Target, a YecA family protein from Croceibacterium xixiisoli (possibly a single domain of it): MRIESDDSADLDFVLSALMTGAISLGEMRLWCDHAIAVLDDPPEWLLELADFDGPAAEAYTVVGFAPHGYNGSKAALAGIAVERGRVIDETFQSREAALEALRRHPDVAARFWTAFPFA

Starting binder, a 116-residue nanobody: EVQLVESGGGLVQAGGSLGLSCSASGLTIGRYAMGWYRQAPGKQREFVARIIQSGVTYYADTVKGRFTISRDNAKNTVYLQMNSLKPEDTAVYYCSSDNGDDKRYWGQGTLVTVSS

A model of the two together, with the target as the first chain:
């Protein structure tokens, strides 16, 4: 699981999914619970993130560093949000454009359901 | 409708023990993360204990070794056993549920008072 400050692609994907609307806060917390269960020594910020109940953008403050390494389509994540009947920020792309991005990036869908099988 | 109902609060002397219960309806507790939180007068609500779907538990540092969270899936009930109680443990204790929604579910709370 890639959640370290110098190697954070899995965390970056999860927070991107939260910020695009693809997952809820509750689903982010359930992902944290899974990470806590499989890690030998979960970092303190992960325990705090599993308890987080504020605006989605403030989750980055809890983490305490800038996650990086997810280079896939955020529009495709917004497309997942649309398919799941969730609200997206249409200043970035229309609902139609988000769905088209998802269709072009089946790898994003595969990664999403691997990370959030409970969703 | 999800409902969480805490019980078992009361007055206890320092060094004593008290068991709290949280009965859930409208959800199946074994499928979700459940937790206990507390709020002392004039303070922010703070995390106490959590039991996740797998059954793994974790605790705030201030209660480790003294408090135990557990669940009984057949009764749809979560418990908090509190031992070696201190006056600093005086608070309203809340049960919580994370079921994958954007918002959490909370009980109404049960008051625990620890006298010195």
């Amino acid at each position: 699981m890639r959640i370290e400050s110098d190697d954070s692609a899995d965390l970056d994907f999860v927070l991107s999914a939260l910020m695009t609307g693809a997952i809820s806060l509750g689903e982010m917390r359930l992902w944290c619970d899974h990470a806590i269960a499989v890690l030998d020594d979960p970092p303190e910020w992960l325990l705090e993130l599993a308890d987080f109940d504020g605006p989605a953008a403030e989750a980055y403050t809890v983490v305490g560093f800038a996650p990086h390494g997810y280079n896939g389509s955020k529009a495709a994540l917004a497309g997942i949000a649309v398919e799941r009947g969730r609200v997206i920020d249409e200043t970035f792309q229309s609902r139609e454009a988000a769905l088209e991005a998802l269709r072009r990036h089946p790898d994003v869908a595969a990664r999403f359901w691997t990370a959030f099988p409970f969703a | 409708e999800v409902q969480l109902v805490e019980s078992g609060g009361g007055l206890v002397q320092a060094g004593g023990s008290l068991g709290l219960s949280c009965s859930a309806s409208g959800l199946t507790i074994g499928r979700y993360a459940m937790g206990w939180y507390r709020q002392a007068p004039g303070k922010q609500r703070e995390f106490v204990a959590r039991i996740i779907q797998s059954g793994v538990t974790y605790y705030a540092d201030t209660v480790k070794g003294r408090f135990t969270i557990s669940r009984d899936n057949a009764k749809n009930t979560v418990y908090l056993q509190m031992n070696s109680l201190k006056p600093e443990d005086t608070a309203v204790y809340y049960c919580s549920s994370d079921n994958g929604d954007d918002k959490r579910y909370w009980g109404q709370g049960t008051l625990v008072t620890v006298s010195s």

The site centres on a helical stretch of the target that presents Arg29, Asp33, Ile36 and Ala37, with Asp51 and the loop residues Ser24 and Arg86 nearby. In the binder's CDR2, Arg50 forms a salt bridge with target Asp33, Ile52 packs against that aspartate, and Tyr58 hydrogen-bonds to it. In CDR3, Asp98 pairs with target Arg29, Asp102 with target Arg86, and Arg104 with target Asp51, which also accepts a hydrogen bond from the binder's framework Tyr37.

All structures and binding effects described here are computed, and none is measured. Numbering is sequential along each chain rather than following an antibody scheme. Every swap is in the binder, and each step is compared with the working design, the best one up to that point.

Step 1 combines Ser54Arg, Asp102Gly and Arg104Glu, and is predicted to diminish binding sharply. The variant has no reliable pose, so explanations rest on the earlier contacts. Gly102 cannot pair with target Arg86, and Glu104 puts a negative charge where arginine paired with target Asp51. Either could be costly, while the effect at position 54, which only grazed target Ala37, cannot be separated from theirs.

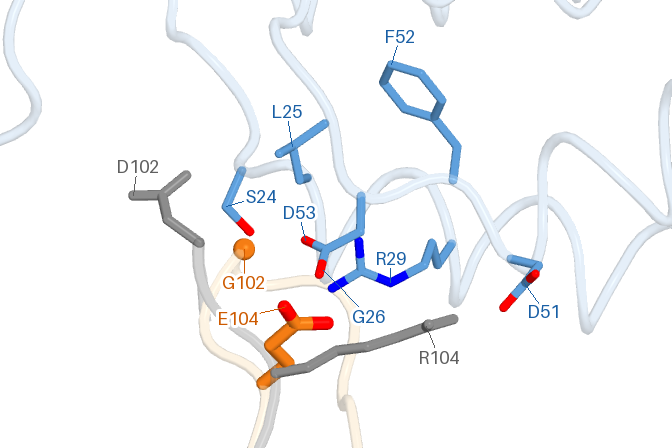
Arg104Glu and Asp102Gly laid onto the earlier pose near target Ser24, Arg29 and Asp51, with old side chains in gray, new ones in orange and target residues in blue. Only one of the repeated predictions is pictured each time, with dashes for its possible hydrogen bonds; the text counts only contacts that most of the models share.

Step 2 tries Ser54Thr, Tyr58Phe and Asp102Phe, and the predicted effect is strongly negative. No dependable complex emerges. Phe58 lacks the hydroxyl that bonded to target Asp33, and Phe102 replaces the carboxylate facing target Arg86 with an uncharged ring. Lost polar pairing is a plausible cause.

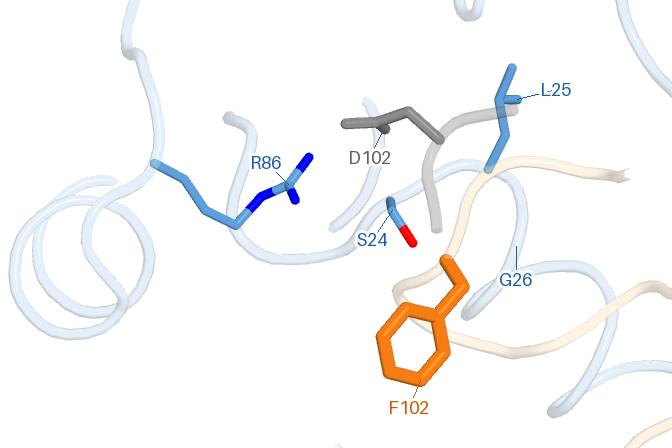
Asp102Phe laid onto the earlier pose beside target Ser24, Leu25 and Arg86.

In step 3, Tyr58Phe and Asp98Asn are predicted to diminish binding greatly, leaving the pose uncertain. Both swaps roughly preserve shape, but the first removes the hydrogen bond to target Asp33 and the second removes the charge paired with target Arg29. Shape alone seems insufficient at one or both positions.

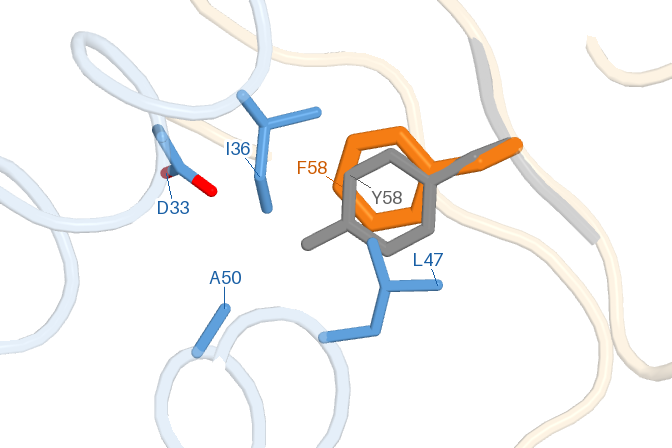
Tyr58Phe laid onto the earlier pose beside target Asp33, Ile36 and Leu47.

Step 4 brings together Tyr58Phe, Gly100Leu and Asp102Glu, with a large negative predicted effect. The binder cannot be placed with confidence. Glu102 keeps its charge, but its extra length may disturb the fit against target Ser24, Leu25 and Arg86. Leu100 adds bulk where the glycine backbone bonded to target Ser24, and the hydroxyl at 58 is again missing, so no single cause stands out.

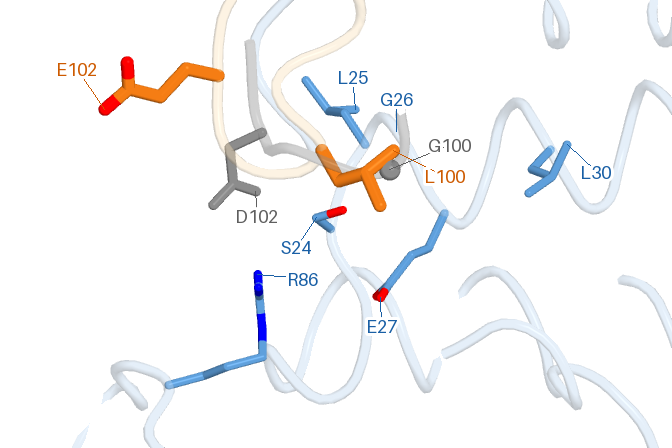
Asp102Glu and Gly100Leu near target Ser24, Leu25, Glu27 and Arg86.

Step 5 makes the single swap Val56Phe, which is predicted to boost binding. Valine reached only target Ala37, whereas phenylalanine lies against both Ala37 and Ile36. The larger ring probably covers more of this nonpolar patch on the helix. The working design now carries Phe56.

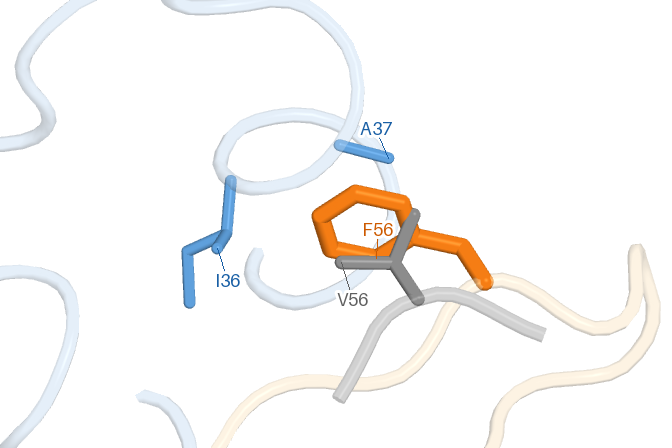
Val56Phe beside target Ile36 and Ala37.

Step 6 tests Tyr58Ser alone, and the predicted effect is strongly negative, with no reliable pose. Tyrosine hydrogen-bonded to target Asp33 and rested against Asp33, Ile36 and Leu47. Serine retains a hydroxyl but is probably too short to deliver it to the aspartate or to cover the neighbouring nonpolar surface.

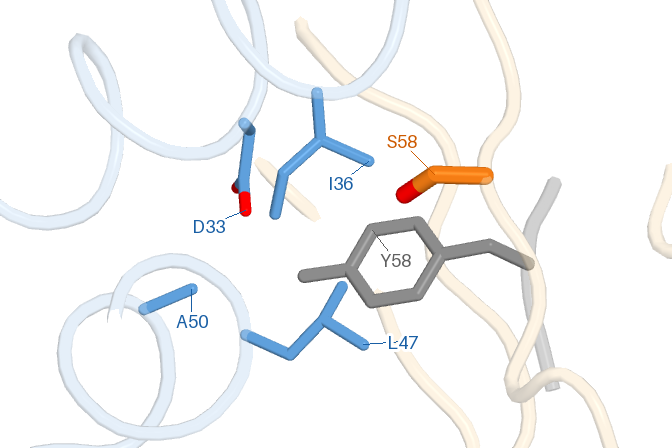
Tyr58Ser near target Asp33, Ile36 and Leu47.

In step 7, Arg50Ile, Phe56Tyr and Asp98Gln are together predicted to diminish binding severely. The complex is no longer well defined. Neither Ile50 nor Gln98 can keep its predecessor's salt bridge, to target Asp33 and Arg29 respectively. Those losses seem likelier causes than the hydroxyl added near target Ile36 and Ala37, though the swaps are not tested separately.

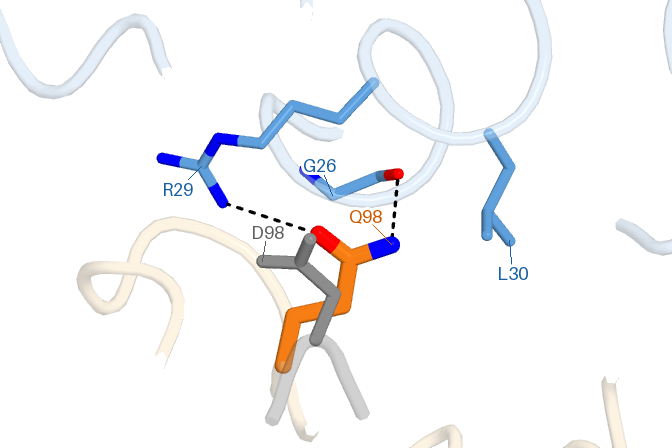
Asp98Gln near target Gly26, Arg29 and Leu30.

Step 8 pairs Tyr58Val with Asp102Tyr, and the predicted effect is heavily negative. No trustworthy pose is found. Valine is short and cannot hydrogen-bond to target Asp33 through its side chain, while tyrosine offers target Arg86 no countercharge. Both changes may contribute.

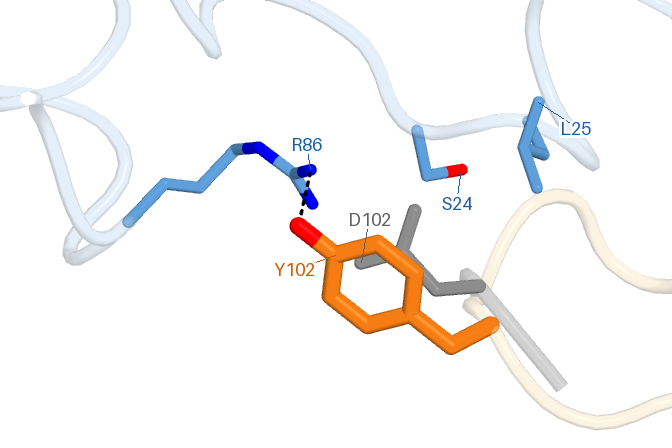
Asp102Tyr near target Ser24, Leu25 and Arg86.

Step 9 introduces Ile52Trp, which by itself is predicted to diminish binding sharply. Isoleucine sat against target Asp33, the residue also held by binder Arg50 and Tyr58. With no settled pose the cause is uncertain, but a bulky indole may crowd the helix and disrupt this cluster.

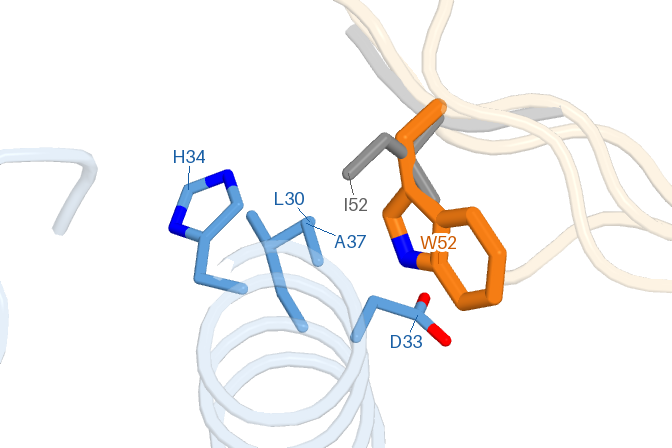
Ile52Trp laid onto the earlier pose near target Leu30, Asp33, His34 and Ala37.

For step 10, with Tyr32Asp, Gln53Gly and Ser54Ala, the predicted effect is negative. None of these positions touches the target consistently before or after, so the contacts do not explain the result. A change in loop shape or flexibility is possible.

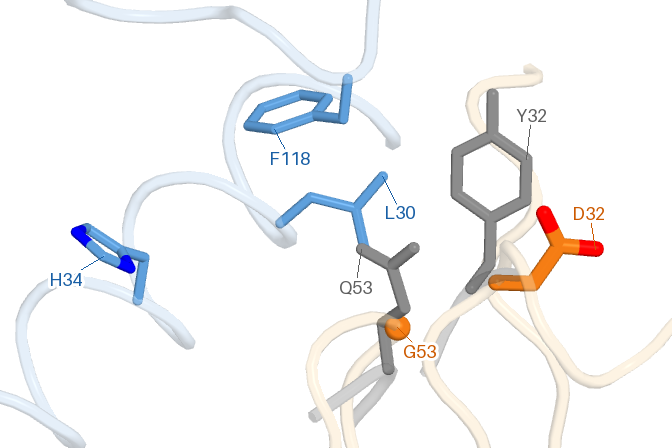
Tyr32Asp and Gln53Gly, with target Leu30, His34 and Phe118.

Step 11 combines Ile52Tyr, Gly100Gln and Arg104His, and is predicted to diminish binding greatly. The pose is unresolved. Tyr52 puts another large ring next to target Asp33, consistent with the crowding suspected for tryptophan. His104 is shorter than arginine and mostly uncharged, making it a poor substitute in the salt bridge to target Asp51. What Gln100 does to the backbone bond with target Ser24 is unknown.

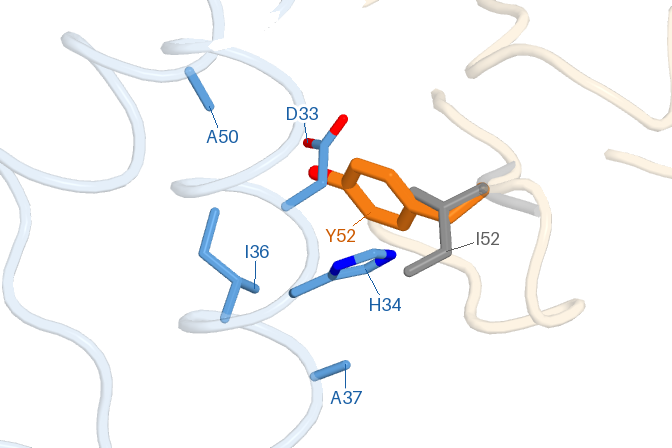
Ile52Tyr laid onto the earlier pose near target Asp33, His34, Ile36 and Ala37.

In step 12, Tyr58Arg and Gly100Leu are predicted to boost binding. Arg58 replaces the hydrogen bond to target Asp33 with a salt bridge and still packs against Ile36, though no longer Leu47. Leu100 keeps the backbone bond to target Ser24 and adds packing against Glu27 and Leu30. Binder Ile52 and Gln53 also come to touch target Leu30, while Asp98 stops packing against target Arg29.

The gain cannot be assigned to either swap alone. Still, arginine and tyrosine share long reach and a hydrogen-bond donor, a combination that phenylalanine, serine and valine lack. The result also suggests that Leu100 was not the main problem in step 4. Both swaps enter the working design.

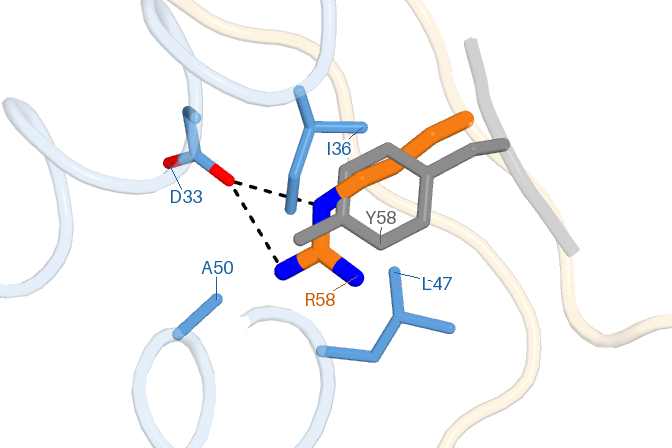
Tyr58Arg beside target Asp33, Ile36 and Leu47.

Step 13 makes Gln53Tyr, Ser54Thr and Lys103Glu, and the predicted effect is positive. Glutamine touched only target Leu30, whereas Tyr53 packs against Leu30, His34 and Phe118 and hydrogen-bonds to His34. Thr54 just brushes target His34, and position 103 remains without a lasting contact. Binder Arg104 also gains a salt bridge to target Asp53. The tyrosine, whose ring and hydroxyl suit this partly nonpolar surface, is the likeliest contributor, although it is not isolated. All three swaps are carried forward.

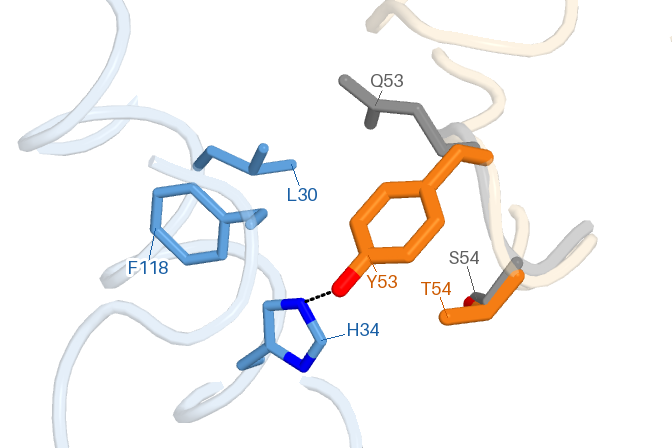
Gln53Tyr and Ser54Thr near target Leu30, His34 and Phe118.

Step 14 tries Arg31Pro, which is predicted to leave binding about the same. Neither residue at this CDR1 position holds a steady contact with the target, which fits the neutral result. The working design keeps Arg31.

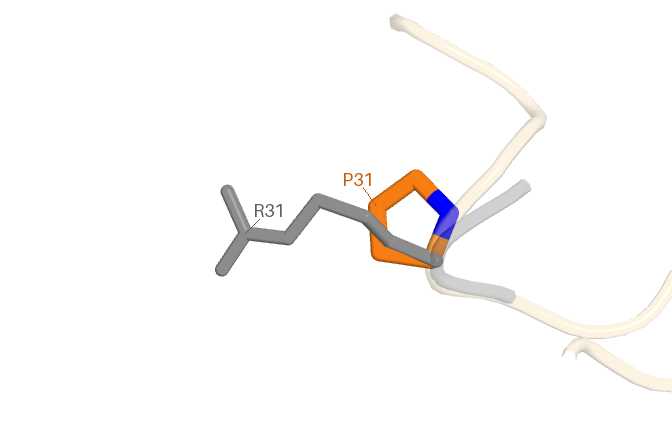
Arg31Pro, with no target residue close enough to be drawn.

In step 15, Gly30Ser and Asn99Gly are predicted to diminish binding. Neither original residue has a steady contact, and afterwards Gly99 only grazes target Gly26. Binder Arg104, however, loses its packing and salt bridge with target Asp53. Removing one glycine and adding another may alter the loops, but the cause remains uncertain and the swaps are dropped.

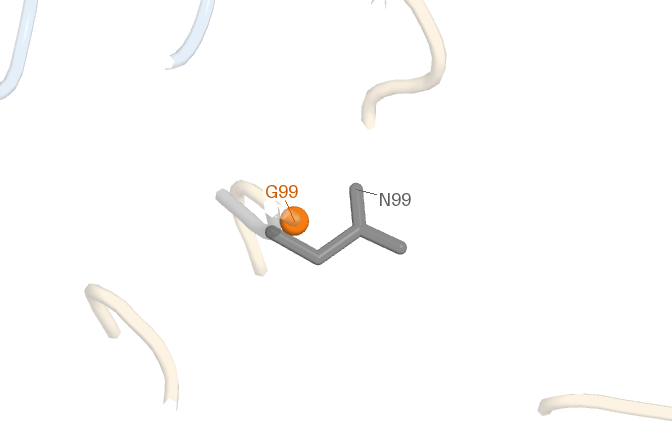
Asn99Gly, with no target residue near enough to be shown.

Step 16 tests Asp101Thr, and the predicted effect is neutral. The hydrogen bond to target Gly26 runs from backbone to backbone and survives the swap, and a backbone hydrogen bond with target Ser24 appears. The side chain seems to matter little here, and Asp101 stays.

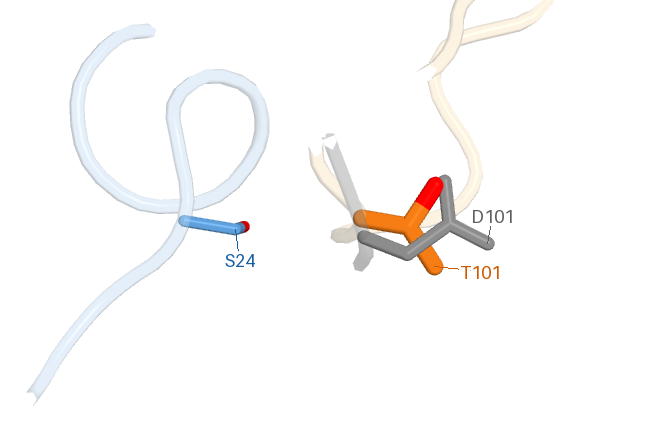
Asp101Thr beside target Ser24.

Step 17 makes Leu100Thr, with essentially no predicted change in binding. Leucine, which by now packs against target Glu27 and Phe118, gives way to a threonine making backbone hydrogen bonds with target Ser24 and Arg86. Binder Asp101 loses its bond to target Gly26, and Arg104 loses contact with target Asp53. The gains and losses may offset one another, and they suggest that neither leucine packing nor the Asp53 salt bridge is indispensable. Leu100 is retained.

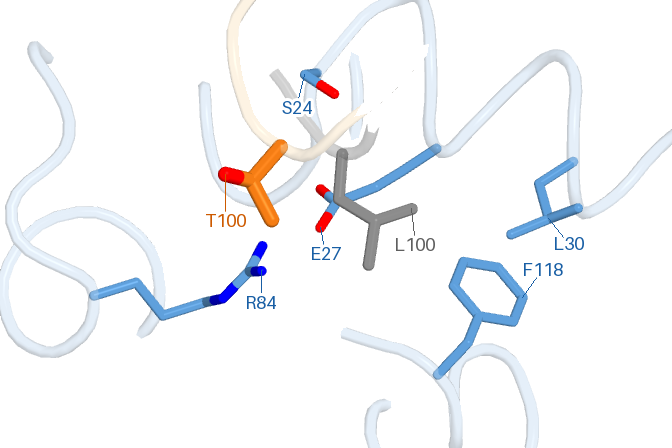
Leu100Thr near target Ser24, Glu27, Leu30 and Phe118.

The best design overall is the one from step 13, carrying Gln53Tyr, Ser54Thr, Val56Phe, Tyr58Arg, Gly100Leu and Lys103Glu. It has a confidently modelled interface and is predicted to bind far better than the starting nanobody.

Final sequence: EVQLVESGGGLVQAGGSLGLSCSASGLTIGRYAMGWYRQAPGKQREFVARIIYTGFTRYADTVKGRFTISRDNAKNTVYLQMNSLKPEDTAVYYCSSDNLDDERYWGQGTLVTVSS

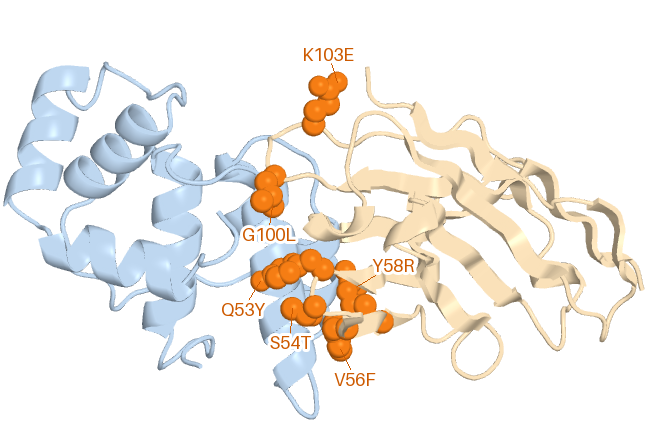
The whole final complex, with the target in pale blue, the binder in pale orange and the side chains that differ from the start as orange spheres.

Against this target, the predictions favor matched charges with nonpolar packing around them. Target Asp33 is met by binder Arg50 and a long hydrogen-bond donor at 58, arginine in the best design, with a compact isoleucine at 52. Aromatic residues suit binder position 56, where phenylalanine covers target Ile36 and Ala37, and probably 53, where tyrosine meets target Leu30, His34 and Phe118. In CDR3, the favored pattern keeps Asp98 opposite target Arg29, Asp102 opposite target Arg86, and Arg104 opposite target Asp51 and Asp53, although these binder positions are only ever changed alongside others. Framework Tyr37 also bonds to target Asp51 but is untested.

Binder positions 31, 100 and 101 appear more tolerant, accepting proline at the first and threonine at the other two. The predictions argue against large rings at 52, short or purely nonpolar side chains at 58, and combinations that neutralize or reverse the paired charges.